# Editing a nanobody against a streptococcal LysR-family regulator

The surface covered by this nanobody was largely helical, with aliphatic and aromatic side chains interspersed among polar and charged ones. It belonged to a LysR-family transcriptional regulator from Streptococcus, of which the sequence below may be a single domain.

Target sequence: MLNLQHLEQLIVFSQEGTLSKAAEVLLISQPSLTRNMQMLEDELGVTLFERRKNKLSFTETGHQTVKLTQKFLKQKQKFLDDVQHFALKENYFWWC

Starting nanobody: QVQLVESGGGMVQPGGSLRLSCAASGFTIRRSTMSWVRRAPGKGPEWVSTISDLVAITDYADSVKGRFTISRDNAKNTLYLQMNSLKPEDTALYYCAKSAKGGRLIFDYWGQGTQVTVSS

Predicted structure:
């Protein structure tokens, strides 16, 4: 089952450039982030990363998956905003 | 203790530009969803722009899209709003707001605001 946290971690990894920097930003261990990225490949059924000199880098599929994930996460955020807009409009208490 | 301090407001002619700043303390800005909200004279609050936490997804109200840019400097723990092509209807008190856990439309902290006035 696709894990949304793994998708968010993929984007942070792409932004930071290394697993070490991404793990620091995410406040998780680097081994945990590495495992989550491997789990994401299993969840998607594709190869996103390749090993180069003991570092993970993106395959062509990996780069395209980052682009698709950014679009997906923006739509998820819009869904949450729309739900909250409806709820707050009914209650008139959104400064709290 | 969370504190947000807006600055950079002022008077400007239509078509002009301003850059607002929001200095944050007591939390790490990158780990929070941050928004700009404005209140025009005699009007209720209007959402302007949001930048999501870690992944930095940005979004804008239709009325400012293409003219305003939200950004942040994580090292300075500071949020920005670059405002270009300003119009008289952009005149408002601009607030920096931190979203509560669970959504960007629910704010738990905001600053005192910085006034932007666009007039000939």
């Amino acid at each position: 089952m696709l894990n949304l946290q793994h998708l968010e971690q993929l984007i942070v990894f792409s932004q930071e450039g290394t697993l070490s920097k991404a793990a620091e930003v995410l406040l998780i261990s680097q081994p945990s982030l590495t495992r989550n990225m491997q789990m994401l490949e299993d969840e998607l059924g594709v190869t996103l990363f390749e090993r180069r000199k003991n570092k993970l880098s993106f395959t062509e599929t990996g780069h395209q998956t980052v682009k698709l994930t950014q679009k997906f996460l923006k739509q998820k955020q819009k869904f949450l905003d729309d739900v909250q807009h409806f709820a707050l409009k009914e209650n008139y208490f959104w400064w709290c | 203790q969370v504190q947000l301090v807006e600055s950079g407001g002022g008077m400007v002619q239509p078509g002009g530009s301003l850059r607002l700043s929001c200095a944050a303390s007591g939390f790490t800005i990158r780990r929070s969803t941050m928004s700009w909200v404005r209140r025009a004279p005699g009007k209720g609050p209007e959402w302007v722009s949001t930048i999501s936490d870690l992944v930095a997804i940005t979004d804008y109200a239709d009325s400012v899209k293409g003219r305003f840019t939200i950004s942040r400097d994580n090292a300075k723990n500071t949020l920005y709003l670059q405002m270009n092509s300003l119009k008289p209807e952009d005149t408002a008190l601009y607030y920096c707001a931190k979203s509560a856990k669970g959504g960007r439309l629910i704010f738990d902290y905001w600053g005192q605001g910085t006034q932007v006035t666009v007039s000939s």

All structures and binding effects described here were predicted, and none was measured. Numbering runs sequentially along each chain and follows no antibody scheme. Edited residues always belong to the binder. Each mutant was compared with the parent sequence, meaning the best design up to that point.

## D108→N

D108 in CDR3 only grazed target C96. Predicted binding of the D108→N mutant was on par with that of the parent sequence, which was retained. The asparagine made no lasting contact, suggesting that charge mattered little here.

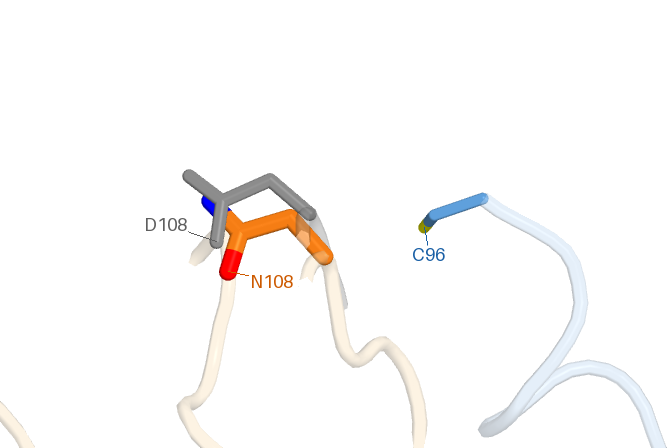
D108→N near target C96, with the old side chain gray, the new one orange and the target blue. These views use one predicted model apiece and draw its polar contacts as dashes; the discussion ignores those that don't recur across predictions.

## V55→G

V55 in CDR2 rested against target E8 and I11, and its backbone hydrogen-bonded to target Q15. Following V55→G, the target was predicted to be bound less well, and the edit was dropped. The mutant could not be placed reliably. Removing the side chain probably cost nonpolar contact and loosened the loop.

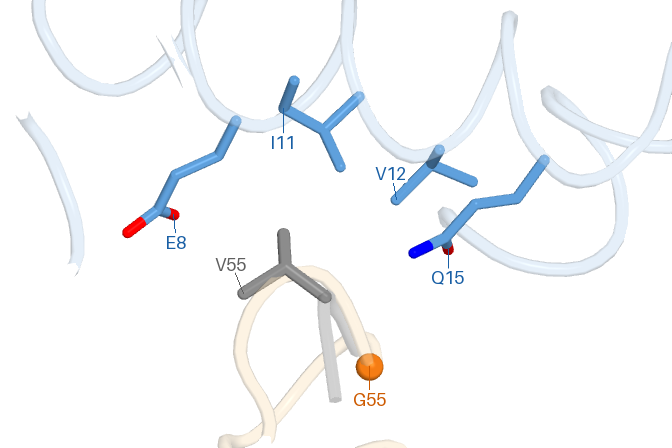
V55→G with target E8, I11, V12 and Q15.

## L54→I and I57→L

In CDR2, L54 brushed target V12, Q15, V25 and L26, while I57 lay against target L73 and K74. Computationally, the mutant carrying L54→I and I57→L bound comparably to the parent sequence, which stayed. I54 settled against target V12 and V25, and L57 against target Q70 and L73. These isomeric side chains apparently redistributed contact without a net gain.

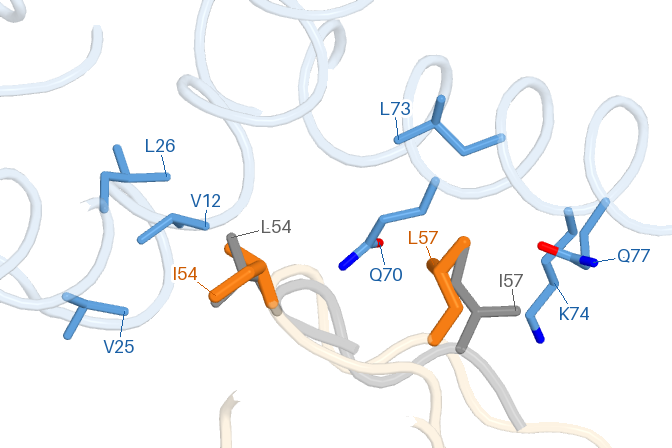
L54→I and I57→L with target V12, V25, Q70, L73 and K74.

## V55→I and S99→Y

V55→I enlarged the side chain beside target E8 and I11, while S99→Y replaced a CDR3 serine that lacked a lasting partner. The modelled interface bound better, and this mutant became the parent sequence.

I55 met target I11 and L73, and Y99 hydrogen-bonded to target D81 and Q84 while lying against the latter. The binder shifted, bringing its W47 and T50 to target D81 and its P45 to target L88. Tyrosine plausibly bridged a gap too wide for serine, although neither edit was tested alone.

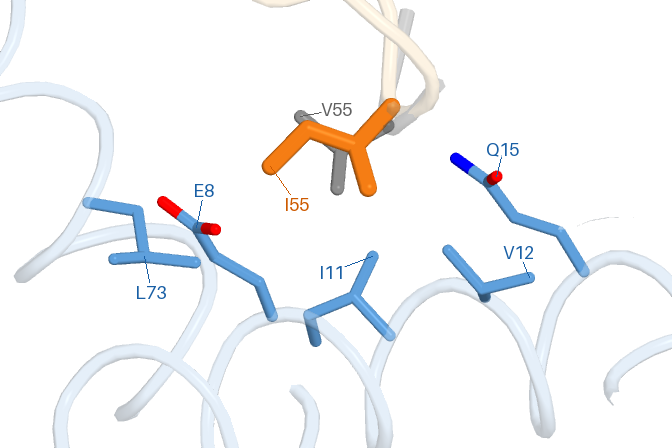
V55→I with target E8, I11, Q15 and L73.

## L54→F, D59→Y and I106→S

L54 skimmed target V25 and L26, D59 in CDR2 sat against the like-charged target D81, and I106 in CDR3 touched target Q84. With L54→F, D59→Y and I106→S, binding was expected to fall sharply, and the edits were discarded. No dependable binding arrangement emerged. The new rings may have crowded CDR2, but the cause remained unresolved.

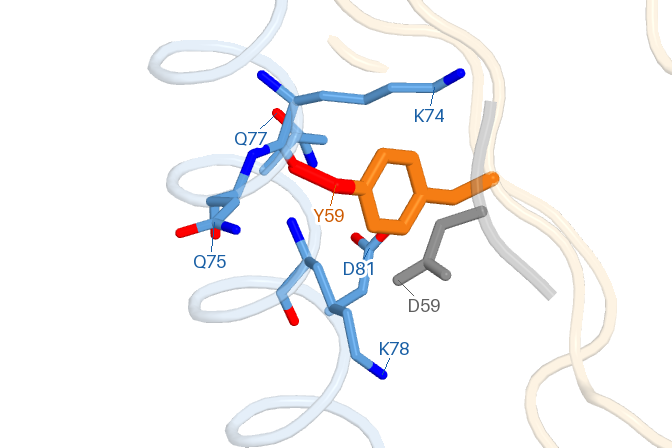
D59→Y with target K74, Q77, K78 and D81.

## I106→Y

I106→Y put an aromatic ring in place of the isoleucine touching target Q84. The edit was predicted to favor binding and was carried forward. Y106 itself only grazed Q84, but binder L105 gained contact with target L80, and binder W110 with target L88. The benefit may therefore have been indirect, through the seating of CDR3.

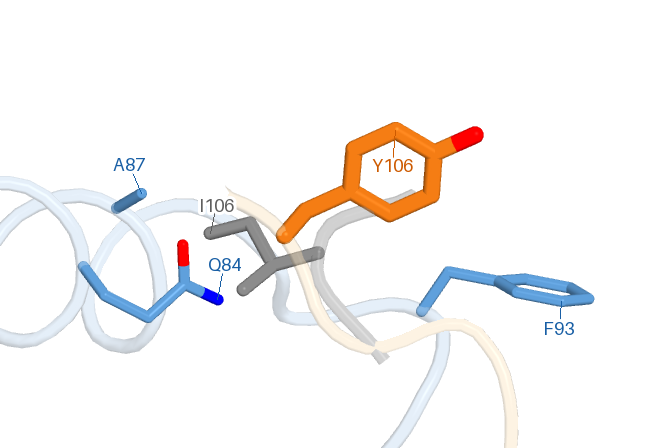
I106→Y with target Q84, A87 and F93.

## K101→E

K101→E reversed the charge of a CDR3 residue with no persistent partner on the target. The mutant's computed binding matched that of the parent sequence, which was kept. Glutamate was equally unengaged, consistent with a position outside the interface.

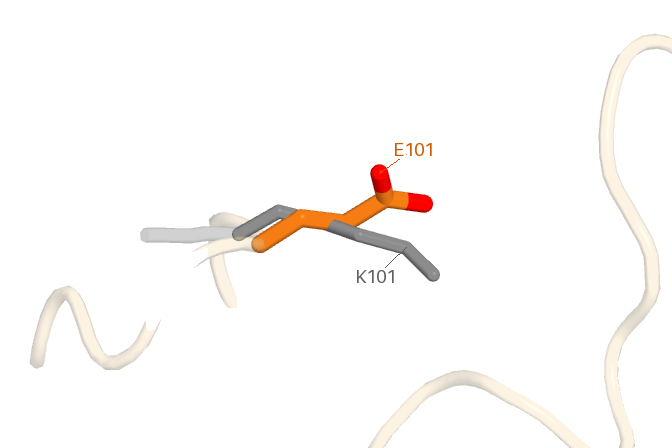
K101→E, with no target residue near enough to draw.

## R30→F and R31→Y

In CDR1, R30 formed a salt bridge with target E16 and touched target V25. R31 hydrogen-bonded to the V25 backbone and leaned on target L27. After R30→F and R31→Y, the target was predicted to be bound better, and both edits entered the parent sequence.

F30 kept the V25 contact, and Y31 preserved the interactions of R31. The salt bridge disappeared, as did the backbone bond from binder I55 to target Q15. The contacts alone did not explain the gain, though rings may suit this nonpolar patch better than flexible, charged arginines.

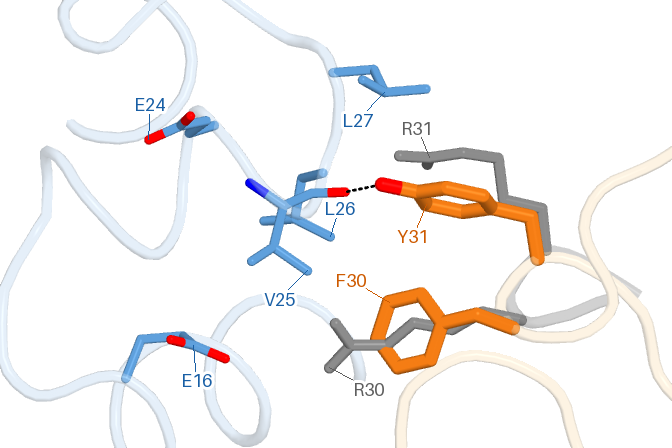
R30→F and R31→Y with target E16, V25 and L27.

## Y31→S

Y31→S shortened the residue that reached target L27 and the V25 backbone, while retaining a hydroxyl. Computationally, the mutant bound far less favorably and was rejected. S31 held no stable contact, probably because its hydroxyl fell short and it had no ring to cover L27.

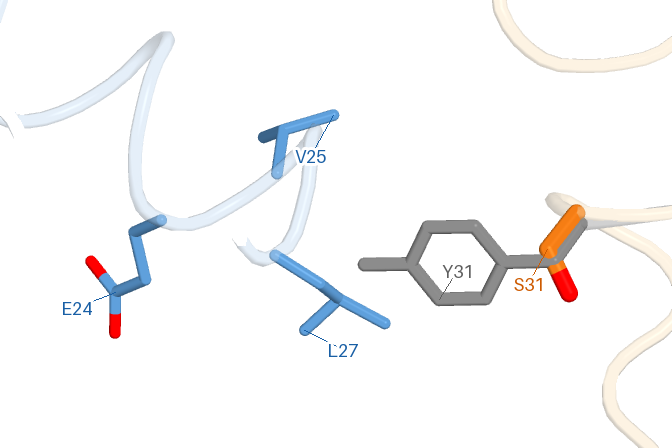
Y31→S with target E24, V25 and L27.

## Y31→G and I57→L

Y31→G removed the side chain engaging target V25 and L27, and I57→L reshaped the one against target L73, K74 and Q77. The modelled interface bound far worse, leaving the parent sequence unchanged. The binder's placement was uncertain. Glycine was the likelier cause, since L57 had been tolerated in an earlier pair.

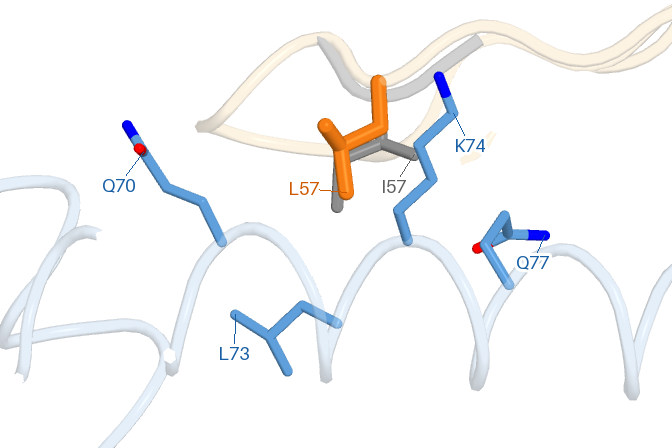
I57→L with target Q70, L73, K74 and Q77.

## L54→I, T58→L and G102→D

L54 lightly touched target V25 and L26, the backbone of T58 in CDR2 bonded to target K74, and G102 in CDR3 lacked a regular partner. With L54→I, T58→L and G102→D, binding was expected to increase, and all three were adopted.

I54 remained peripheral, L58 kept the backbone bond, and D102 stayed unengaged. Elsewhere, binder T50 and Y99 gained packing against target Q77 and Q84, respectively. Subtle loop adjustment may have helped, but no single edit could be credited.

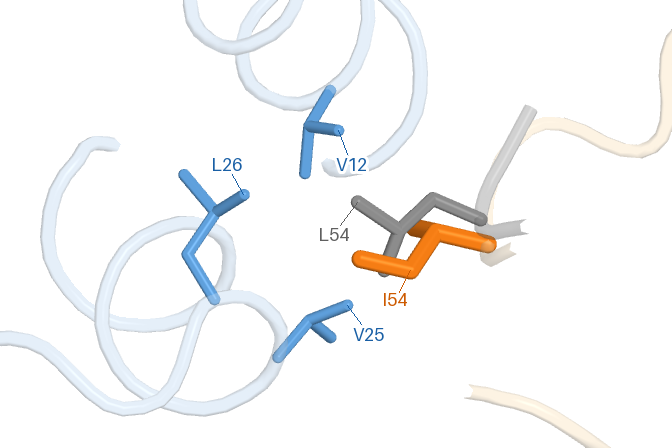
L54→I with target V12, V25 and L26.

## T33→S and D59→Y

T33 in CDR1 brushed target Q77, and D59 lay against target K78 and D81. Together, T33→S and D59→Y were predicted to be highly unfavorable and were not kept. The complex could not be modelled with confidence. Tyrosine at 59 had again accompanied a large loss, suggesting that it fitted poorly there.

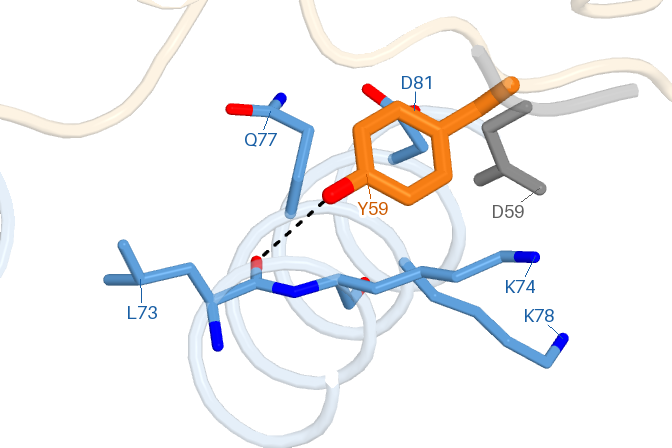
D59→Y with target L73, K74, Q77, K78 and D81.

## Y31→F and I54→L

Y31→F removed the hydroxyl from the residue bonded to the target's V25 backbone, while I54→L restored leucine near target V12, V25 and L26. Predicted binding was weaker than that of the parent sequence, which stood. F31 contacted target L26 and L27 without the hydrogen bond, and L54 also met L26. The missing bond probably mattered, although the second edit may have contributed.

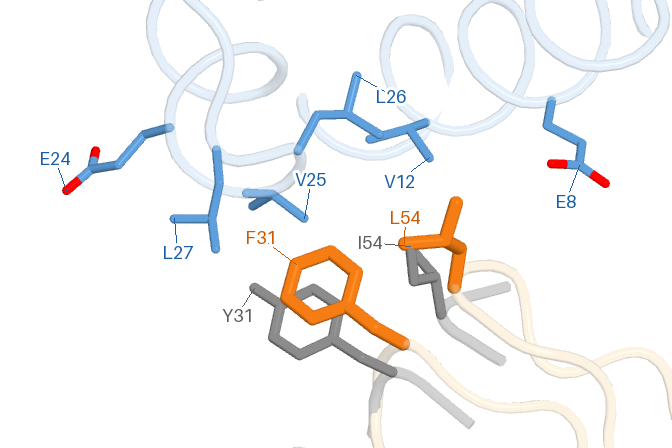
Y31→F and I54→L with target V12, V25, L26 and L27.

## D59→W and F107→T

D59 adjoined target K78 and D81, and F107 in CDR3 rested on target Q84. Following D59→W and F107→T, the target was predicted to be bound far worse, and the pair was dropped. W59 touched target Q77 and hydrogen-bonded to D81, but binder T50 lost its packing against both, and T107 disengaged. Displacement by tryptophan or loss of the phenyl ring could have been responsible.

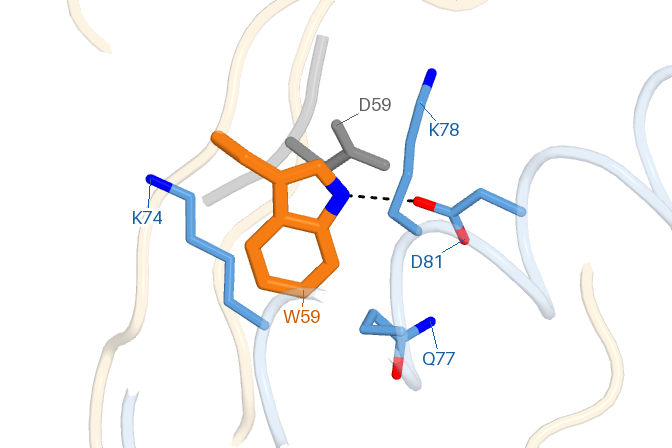
D59→W with target K74, Q77, K78 and D81.

## T50→P and L105→F

T50 in CDR2 contacted target Q77 and hydrogen-bonded to target D81. L105 in CDR3 touched target L80, and its backbone bonded to target Q84. Computationally, the mutant carrying T50→P and L105→F bound much less favorably and was set aside. Its orientation was unresolved. Proline lacks threonine's hydroxyl and may have distorted the strand, while phenylalanine may have been too bulky.

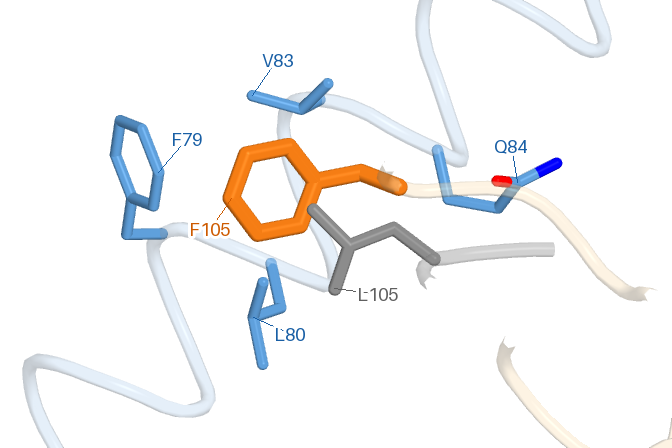
L105→F with target F79, L80, V83 and Q84.

## Y31→R, D53→N and Y99→S

Y31 engaged target V25 and L27, D53 in CDR2 had no consistent partner, and Y99 engaged target D81 and Q84. With Y31→R, D53→N and Y99→S, the modelled interface bound far worse, so the parent sequence remained. No trustworthy geometry emerged. Reverting both tyrosines to their starting residues probably weakened separate parts of the interface at once.

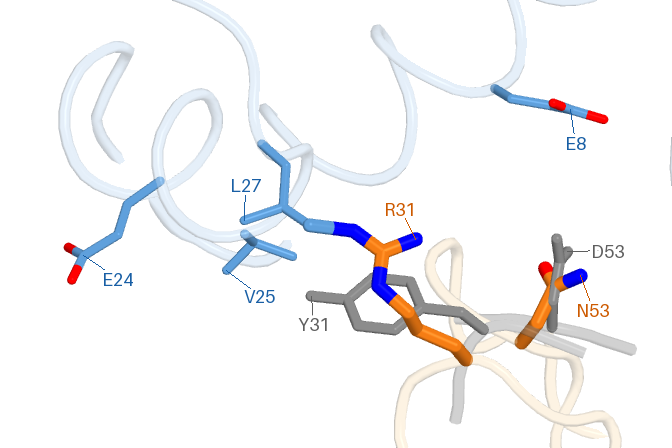
Y31→R and D53→N with target E8, E24, V25 and L27.

## I55→L and R104→S

I55 lay against target I11 and Q15, whereas R104 in CDR3 no longer held the target. With I55→L and R104→S, binding was expected to stay level, and the parent sequence was retained. L55 met target E8 and I11, and S104 remained free. Another aliphatic side chain apparently sufficed to cover I11.

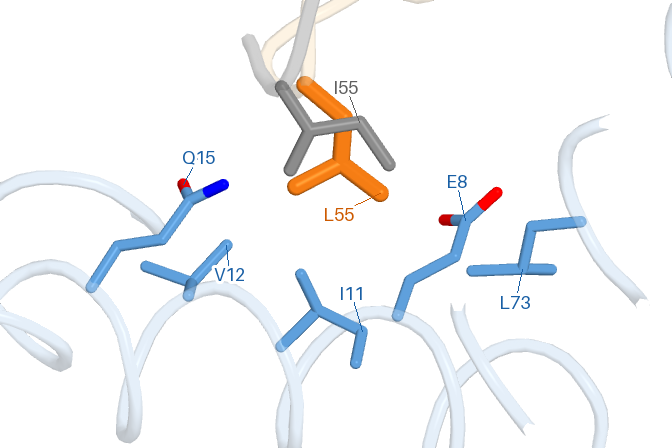
I55→L with target E8, I11, Q15 and L73.

## S52→I and Y99→S

S52 in CDR2 grazed target Q77, while Y99 bonded to target D81 and leaned on target Q84. The combination of S52→I and Y99→S was predicted to be strongly unfavorable and was rejected. I52 pressed against Q77, but S99 lost hold of the target. The binder shifted, separating its V37 and P45 from target L88 and its W47 from D81. This suggested that Y99 had helped position the framework, though I52 could also have driven the shift.

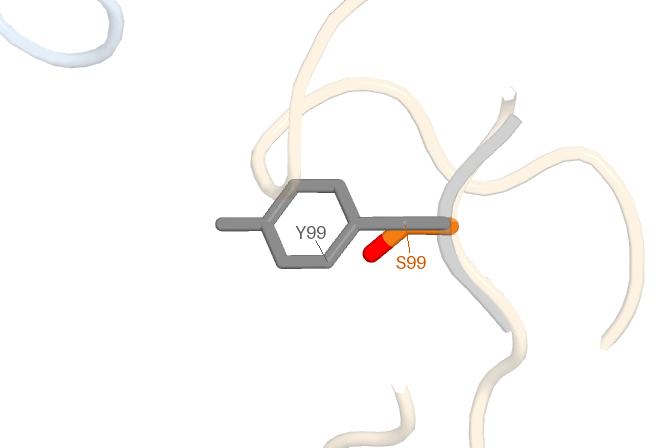
Y99→S, with the old binder laid onto the new pose and no target residue near enough to draw.

## The final design and the target's preferences

The best design carried R30→F, R31→Y, L54→I, V55→I, T58→L, S99→Y, G102→D and I106→Y. Its predicted binding was far better than that of the starting nanobody, and its interface was modelled with moderate confidence.

Final sequence: QVQLVESGGGMVQPGGSLRLSCAASGFTIFYSTMSWVRRAPGKGPEWVSTISDIIAILDYADSVKGRFTISRDNAKNTLYLQMNSLKPEDTALYYCAKYAKDGRLYFDYWGQGTQVTVSS

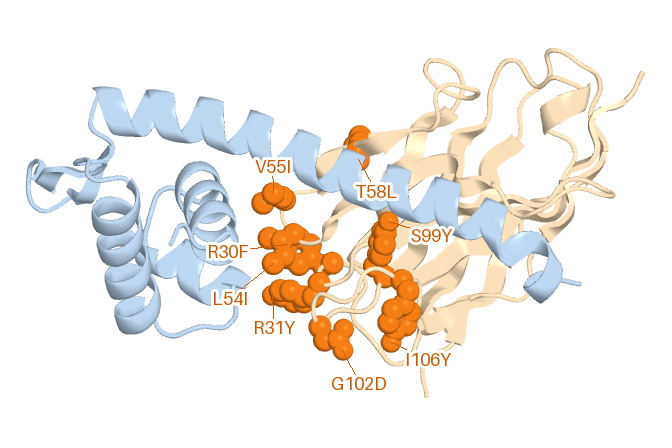
The final complex, with the target pale blue, the binder pale orange and side chains that differ from the start as orange spheres.

The predictions favored tyrosine at binder position 31, where it could both cover target L27 and bond to the V25 backbone, with phenylalanine alongside at 30. They also favored an aliphatic side chain at 55 against target I11, while I57 covered target L73, K74 and Q77.

Around target D81 and Q84, the favored binder residues were the hydrogen-bonding T50 and Y99, the compact D59 and the nonpolar L105 and F107, although this evidence came from combined edits. Tyrosine was preferred to isoleucine at 106 despite little direct contact. The binder's framework residues V37, P45 and W110, never edited, supplied a hydrophobic surface for the target's stretch from L88 to W95.

The predictions argued against small residues at 31 and glycine at 55 and, less directly, against serine at 99 and large aromatics at 59, even though those removed a like-charge pairing. Charge changes at the largely unengaged binder positions 101, 104 and 108 made little predicted difference.